User: The target is propionate CoA-transferase from Desulfobotulus.

Target sequence: MTNPAEEKKLEKRFSYDPEKNRFYVNFENYSIDSERDIHRIEFLVAEQLSHLDKRVDAIVNYENFNIKQDLMQNYTNMVNRLMEHFYAGVTRYTTSASLREELGKSLQQQQVKPNFYSSNEDAERALQP

Starting nanobody, numbered sequentially along the chain: QVQLQESGGGLVQAGGSLRLSCTTSGFTFSLFAVSWFRQAPGEEREFVGAIILSYGLTDYADSVKGRFTISRDNAKNTFYLQMNSLKTEDTAVYYCAAGSPHLGFAPRSENYDYWGQGTQVTVSS

Co-folded model of the target and the binder:
């Protein structure tokens, strides 16, 4: 169970721009340490997006992101559910080549295209046709 | 106007099963979730579980996970709480509630706008 200050900090990592139809997820310096963390993320995304009549484009910042290895598949299963219900397109970025490789492989195992880039600019550009 | 009414409570032996119903009306597009809470005498209301209306995802308190299941029947505007392997500590008044809470954090009763009247569940040894 979390306190209200921690709840508010996590909420600020998610923002929606209705003009661009763009959903920003900021996992910079964020760690997933439990299945409960994965549930928190899934519920927050669903809470923010469930009232929209359309899917959104998403950009995810994974800079300095950490996740316990035994939670990786649970996390990417959750990402797949979000792709199926809420996202039209998604790109991801981090300067960490090892994270792009590791998380990218887990996403591919869930039949999700990694769409990983080394910078925000490249990730933004890739969402445009 | 949003209304919720619980039913199906009663007396049941430990190890038994019981299904509660929450009949709803007046739900609007903006409501996010329906949740079950319970309250034993002298205790605070405790989160039991929730279902997200547009997405169907459920979440449960650790104390009931694996024993309780939430489902819905849209044709009857009804949500169910299936309670299996009941224990004496499950004895409480059970409430269904609706609102737009932050379910991923600490589901708290003050975050729900609409409540039913409650139904008593008593589990005997």
């Amino acid at each position: 169970m979390t306190n209200p200050a921690e709840e508010k900090k996590l909420e600020k990592r998610f923002s929606y721009d209705p003009e661009k139809n763009r959903f920003y997820v900021n996992f910079e310096n964020y760690s997933i340490d439990s299945e409960r963390d994965i549930h928190r993320i899934e519920f927050l995304v669903a809470e923010q997006l469930s009232h929209l009549d359309k899917r959104v484009d998403a950009i995810v910042n994974y800079e300095n992101f950490n996740i316990k290895q035994d939670l990786m598949q649970n996390y990417t299963n959750m990402v797949n559910r979000l792709m199926e219900h809420f996202y039209a397109g998604v790109t991801r970025y981090t300067t960490s080549a090892s994270l792009r490789e590791e998380l990218g492989k887990s996403l591919q195992q869930q039949q999700v295209k990694p769409n990983f880039y080394s910078s925000n600019e490249d990730a933004e550009r890739a969402l445009q046709p | 106007q949003v209304q919720l009414q619980e039913s199906g409570g009663g007396l049941v032996q430990a190890g038994g099963s019981l299904r509660l119903s929450c009949t709803t009306s007046g739900f609007t597009f903006s409501l996010f979730a329906v949740s079950w809470f319970r309250q034993a005498p002298g205790e605070e209301r405790e989160f039991v579980g929730a279902i997200i209306l547009s997405y169907g995802l459920t979440d449960y308190a650790d104390s009931v996970k694996g024993r309780f299941t939430i489902s819905r029947d849209n044709a009857k505007n009804t949500f169910y709480l299936q309670m299996n392997s009941l224990k004496t500590e499950d004895t409480a008044v059970y409430y269904c509630a609706a609102g737009s809470p932050h379910l991923g954090f600490a589901p708290r009763s003050e975050n729900y706008d609409y409540w039913g009247q409650g139904t008593q569940v008593t589990v005997s040894s």

Expert: All structures and binding effects here come from computation, not experiment.

User: What does A106G do to the nanobody?

Expert: Ala106, in CDR3, has no steady contact with the target. The mutation is expected to reduce affinity sharply, so the starting design remains the current lead. The variant has no reliable placement on the target. No lost contact explains this, though glycine may make the loop too flexible.

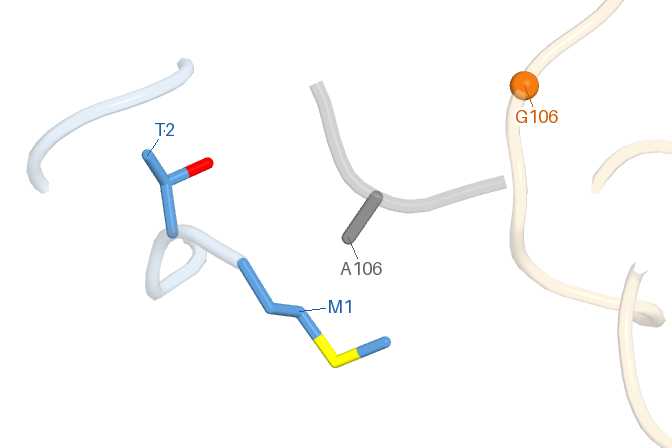
A106G laid onto the earlier pose, with the old side chain gray, the new residue orange, and target residues Met1 and Thr2 blue. Here and below, any dashes link polar atoms that lie close in one sampled model; some don't hold up in repeat predictions, and the text doesn't count them.

User: What about P101Y, in the same loop?

Expert: Pro101 only grazes the target's Glu47. Predicted affinity is essentially unchanged, and the mutation is not kept. Tyr101 finds no steady partner, while the binder's Arg108 comes near the target's Lys8, another positive charge. The larger ring apparently adds nothing useful to the interface.

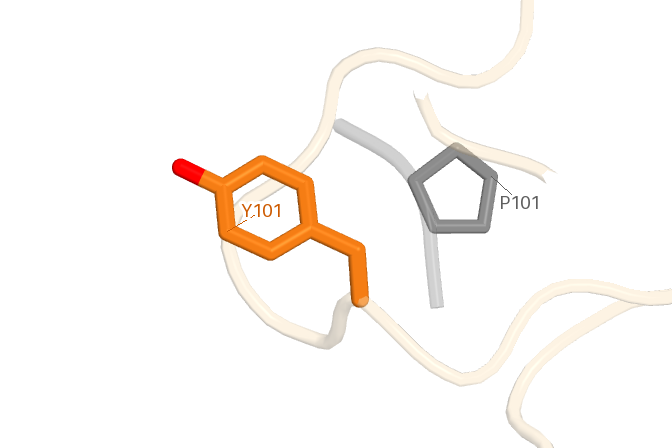
P101Y, with the old binder laid onto the new pose and no target residue near enough to draw.

User: How does L57A fare?

Expert: Leu57, in CDR2, rests against the target's Glu42 and Phe43. This design is expected to be a weaker binder than the current lead. Its bound position is uncertain, but alanine is probably too short to cover the nonpolar surface that leucine reaches.

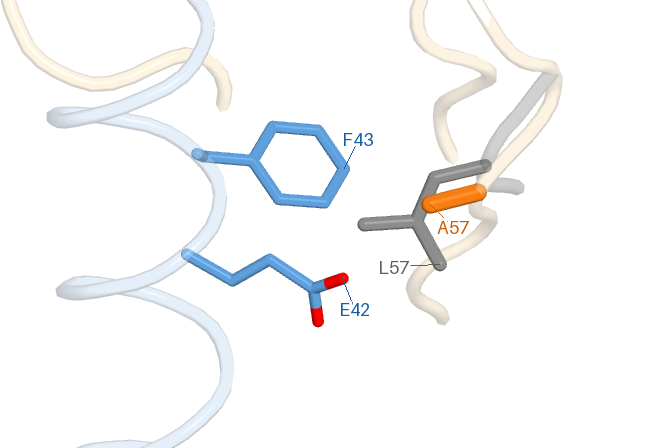
L57A beside target residues Glu42 and Phe43.

User: And L57H?

Expert: Histidine replaces the same leucine against the target's Glu42 and Phe43. By the model, the design is far less likely to bind. No dependable arrangement emerges for the complex. A flat, polar ring may be a poor substitute for an aliphatic side chain that can mold itself to a phenylalanine.

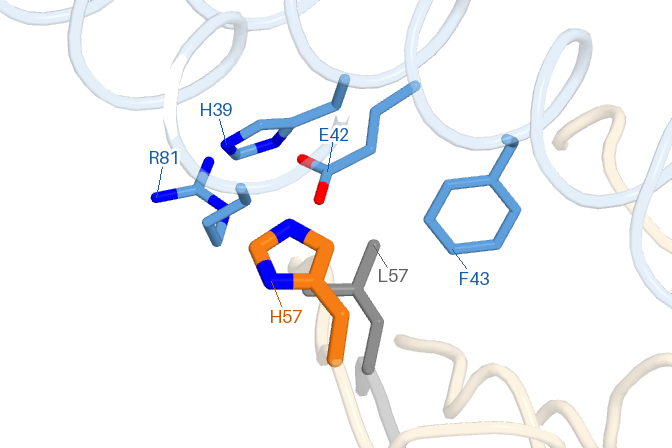
L57H with target residues His39, Glu42, Phe43 and Arg81.

User: What happens with Y55G?

Expert: Tyr55, in CDR2, hydrogen-bonds to the target's Glu42 and nestles among Glu42, Ala46, His85 and Phe86. A much weaker binder is expected. The model cannot place it with confidence, plausibly because glycine gives up both the ring's packing and the hydrogen bond while loosening the backbone.

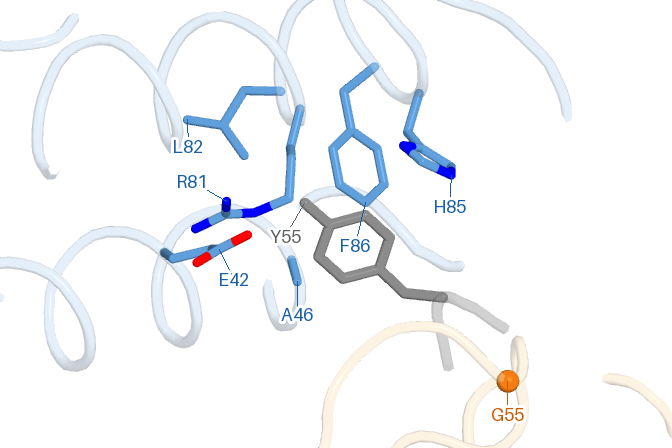
Y55G laid onto the earlier pose, with target residues Glu42, Ala46, Arg81, Leu82, His85 and Phe86.

User: How does I52V compare with the current lead?

Expert: Ile52, also in CDR2, lies against the target's Phe43 and Ala46. The mutation is expected to reduce affinity greatly, and it leaves no trustworthy picture of the complex. Valine is only one carbon smaller, which suggests that this hydrophobic patch needs the full reach of isoleucine.

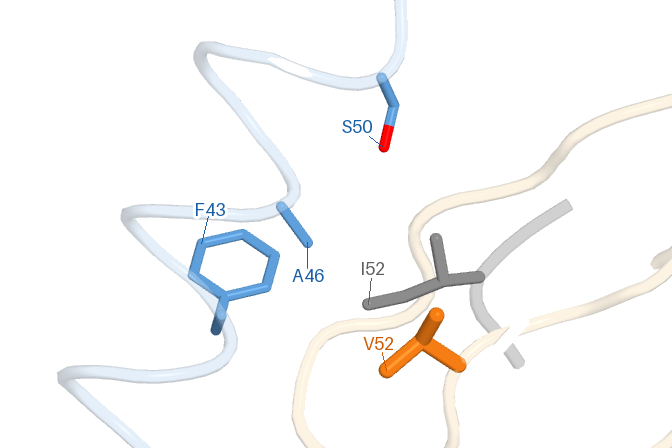
I52V near target residues Phe43, Ala46 and Ser50.

User: What does L57K do?

Expert: It puts a positive charge where Leu57 touches the target's Glu42 and Phe43. The design is much less likely to bind, by the model, and its contacts cannot be assigned reliably. Lysine could in principle pair with the glutamate, but the cost of burying a charge beside the phenylalanine probably outweighs that.

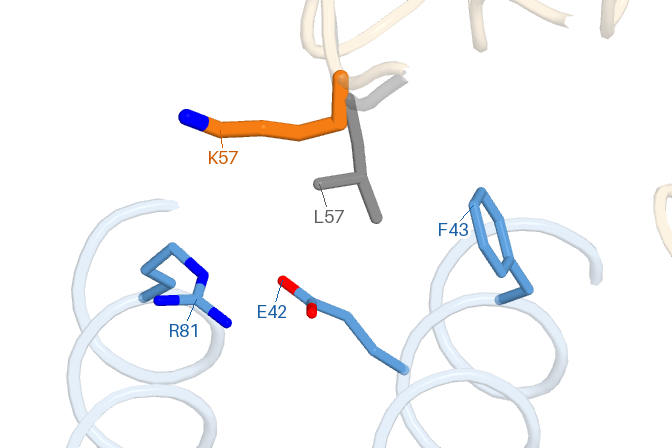
L57K laid onto the earlier pose, with target residues Glu42, Phe43 and Arg81.

User: What about Y55H?

Expert: This changes the ring that hydrogen-bonds to the target's Glu42 and meets Ala46, His85 and Phe86. The result is expected to be a far weaker binder, with no settled position on the target. Histidine is aromatic and can form hydrogen bonds, but it may be too short and polar to span the same residues.

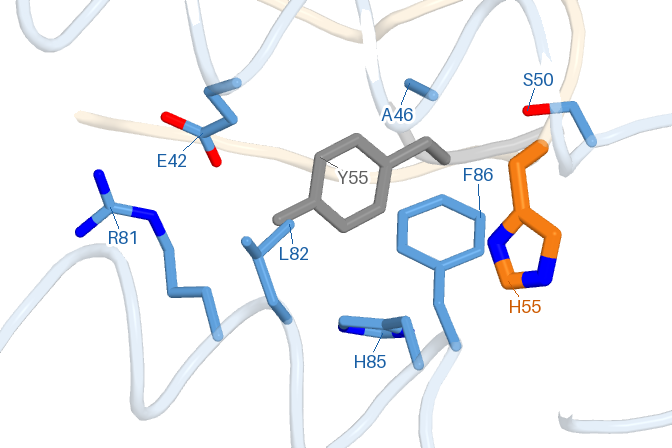
Y55H among target residues Glu42, Ala46, Ser50, Arg81, Leu82, His85 and Phe86.

User: And Y55S?

Expert: Serine replaces the tyrosine lying between the target's Glu42, Ala46, His85 and Phe86. This is expected to reduce affinity severely, so the starting design is still the current lead. The bound geometry is unclear. Serine offers a hydroxyl, but presumably too close to the backbone, and it has no ring to bury.

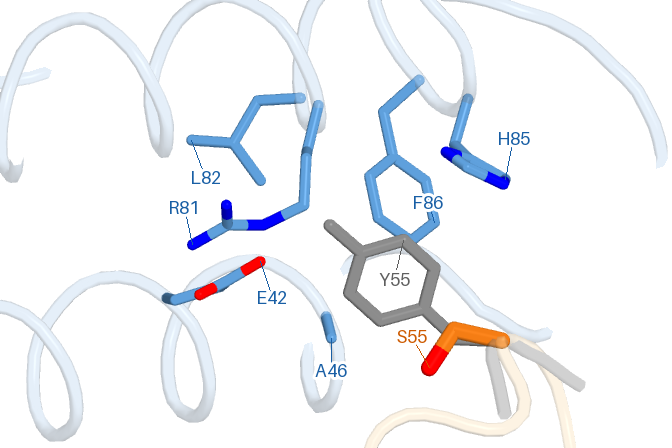
Y55S laid onto the earlier pose, with target residues Glu42, Ala46, Arg81, Leu82, His85 and Phe86.

User: How does F32Y fare?

Expert: Phe32, in CDR1, leans on the target's Glu47. The mutation is expected to enhance affinity, and this design becomes the current lead. Tyr32 sits against the target's Ser50 and His51 instead. Its hydroxyl may suit those polar neighbors while the ring preserves packing, although no new hydrogen bond is predicted.

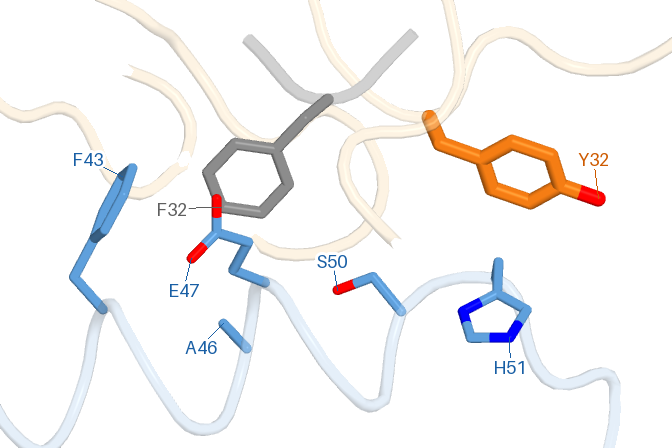
F32Y with target residues Phe43, Ala46, Glu47, Ser50 and His51.

User: What happens when A33I is added?

Expert: Ala33, the next residue in CDR1, makes no consistent contact with the target. The design is expected to be a stronger binder, so the current lead now carries F32Y+A33I. Ile33 has no steady target contact either, though the binder's framework residue Asp62 now touches the target's Met1. The contacts do not clearly explain the gain; the bulkier side chain might help brace the binding loops.

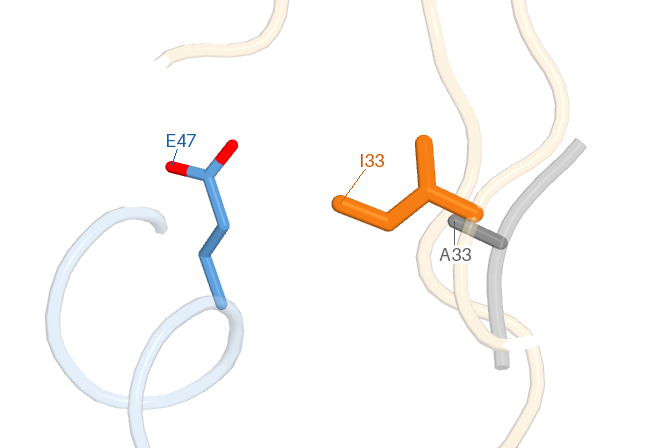
A33I beside target residue Glu47.

User: What does D59I do?

Expert: Asp59, in CDR2, forms a salt bridge with the target's Arg36 and rests on Phe43. By the model, this design is far less likely to bind than the current lead. It has no convincing bound arrangement. Isoleucine could still offer packing to the phenylalanine, so the missing negative charge is a likely cause.

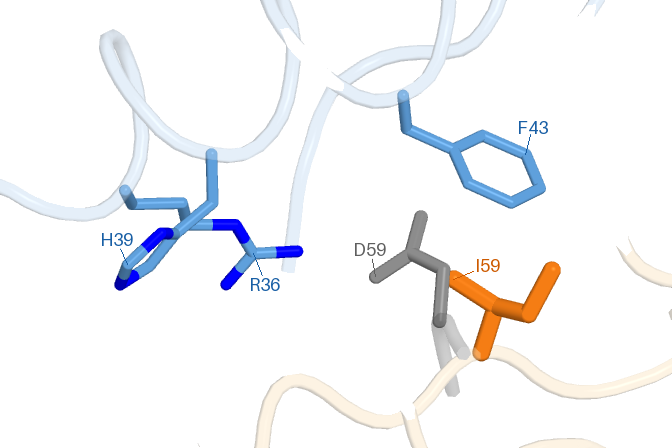
D59I with target residues Arg36, His39 and Phe43.

User: And T58L, next door?

Expert: Thr58 hydrogen-bonds to the target's His39 through its backbone. The mutation is expected to reduce affinity and is not carried forward. Leu58 keeps that bond, and the binder's Asp62 gains a salt bridge with the target's Arg36, so the contacts do not account for the loss. Threonine's branching close to the backbone may better support the local strand.

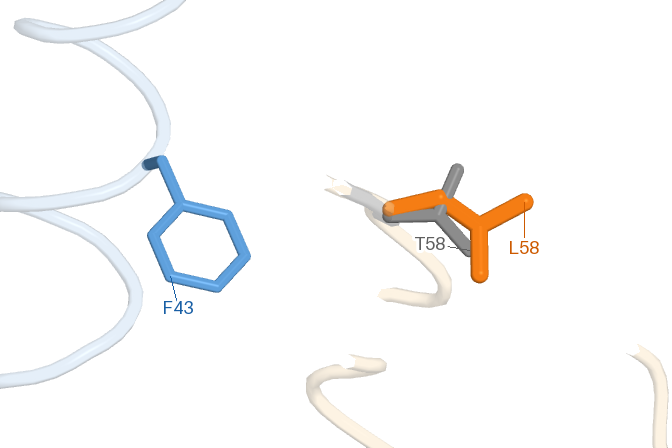
T58L near target residue Phe43.

User: How does Y55P compare?

Expert: In the current lead, Tyr55 still bonds to the target's Glu42 and fits against Ala46, His85 and Phe86. The proline design is expected to be a much weaker binder, and the model finds no secure placement for it. Proline may distort the loop, but the simplest reading is that, like glycine, histidine and serine, it cannot reproduce tyrosine's contacts.

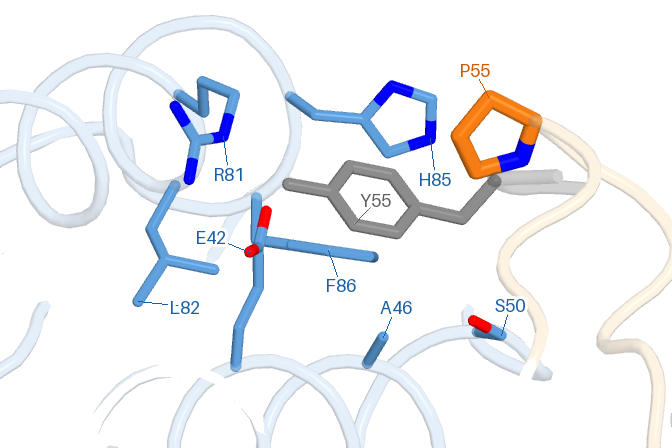
Y55P laid onto the earlier pose, with target residues Glu42, Ala46, Ser50, Arg81, Leu82, His85 and Phe86.

User: What does A106G do on the F32Y+A33I background?

Expert: Here Ala106 touches the target's Phe43 and makes a backbone hydrogen bond to Glu47. The mutation is expected to enhance affinity greatly, and it joins the current lead.

Gly106 keeps the backbone bond and loses the Phe43 contact. The binder's Pro101 and Phe105 both gain contact with the target's His51, and Phe105 leaves the target's Glu11. The binder's Asp62 also forms a salt bridge with the target's Arg36.

The same mutation is strongly unfavorable in the starting design, so its predicted effect depends on the CDR1 mutations, though their separate roles are unknown. Perhaps glycine's freedom lets a loop already anchored to Glu47 settle more closely, whereas without that anchor it only adds disorder.

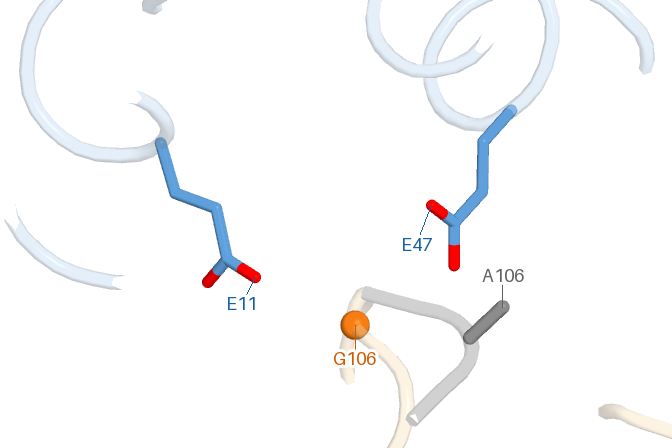
A106G, with the old binder laid onto the new pose and target residues Glu11 and Glu47 drawn.

User: What about P107S?

Expert: Pro107, in CDR3, sits against the target's Glu7. The design is less likely to bind, by the model, so proline stays. Ser107 only brushes the target's Glu11 and Glu47, and the binder's Phe105 trades the target's His51 for Glu11 and Leu44. Proline's rigidity probably helps hold the loop's shape beside the flexible glycine.

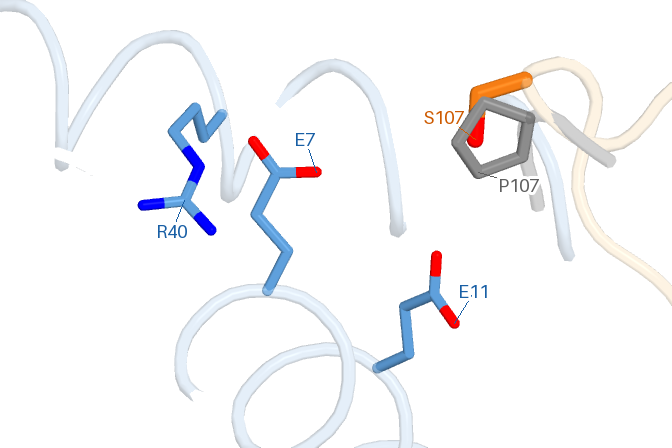
P107S with target residues Glu7, Glu11 and Arg40.

User: How does D59S fare?

Expert: In the current lead, Asp59 pairs with the target's Arg40 and still touches Phe43. Serine is expected to reduce affinity sharply, and it is not kept. The complex cannot be modelled with confidence. With both a small polar residue and a hydrophobic one faring poorly here, the negative charge seems to be what matters.

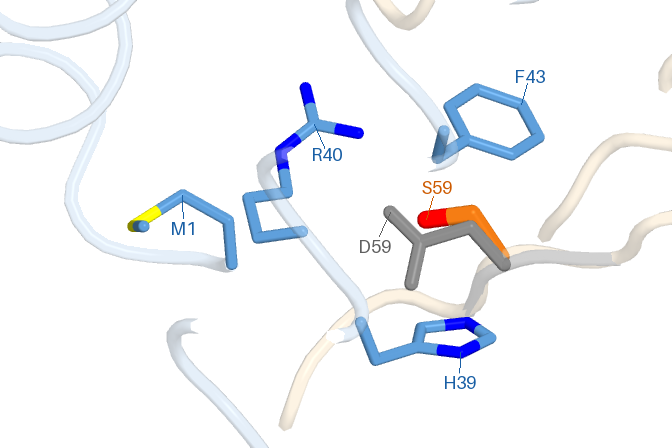
D59S laid onto the earlier pose, with target residues Met1, His39, Arg40 and Phe43.

User: Which design comes out best overall?

Expert: The one carrying F32Y+A33I+A106G, which is expected to be a far stronger binder than the starting nanobody and has a confidently predicted interface.

Its sequence is: QVQLQESGGGLVQAGGSLRLSCTTSGFTFSLYIVSWFRQAPGEEREFVGAIILSYGLTDYADSVKGRFTISRDNAKNTFYLQMNSLKTEDTAVYYCAAGSPHLGFGPRSENYDYWGQGTQVTVSS

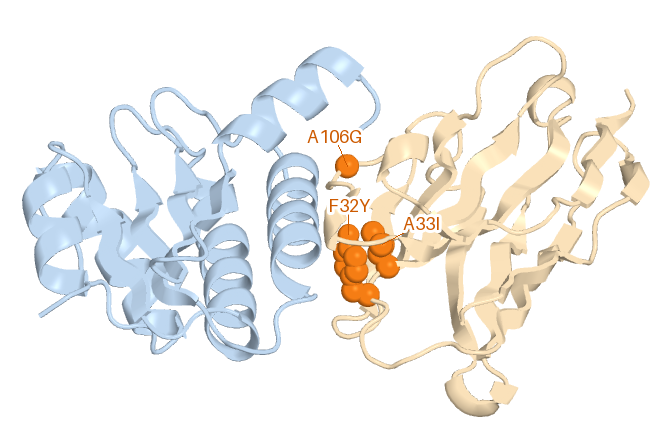
The whole final complex, with the target pale blue, the binder pale orange, and the side chains that differ from the start as orange spheres.

User: What does this target want from a binder?

Expert: The predictions favor close hydrophobic packing by CDR2 on the target helix that carries Glu42, Phe43 and Ala46. That means isoleucine at binder position 52, leucine at 57, and tyrosine at 55, which bonds to the target's Glu42 and reaches His85 and Phe86. Nearby they favor acidic side chains, with the binder's Asp59 and Asp62 meeting the target's Arg40 and Arg36, respectively. Threonine is preferred to leucine at 58.

Farther along that helix, the target's His51 is met by the rings of the binder's Tyr32, Pro101 and Phe105. The target's Glu47 receives packing from Ile33 and a backbone hydrogen bond from Gly106 in the best design, but that glycine is favored only with the CDR1 mutations in place. Next to it, the predictions prefer a rigid Pro107 against the target's Glu7.

They argue against shortening the binder's Ile52 or Leu57, putting a polar or charged residue at 57, replacing Tyr55 with something smaller, removing the charge at 59, or loosening the loop at 107.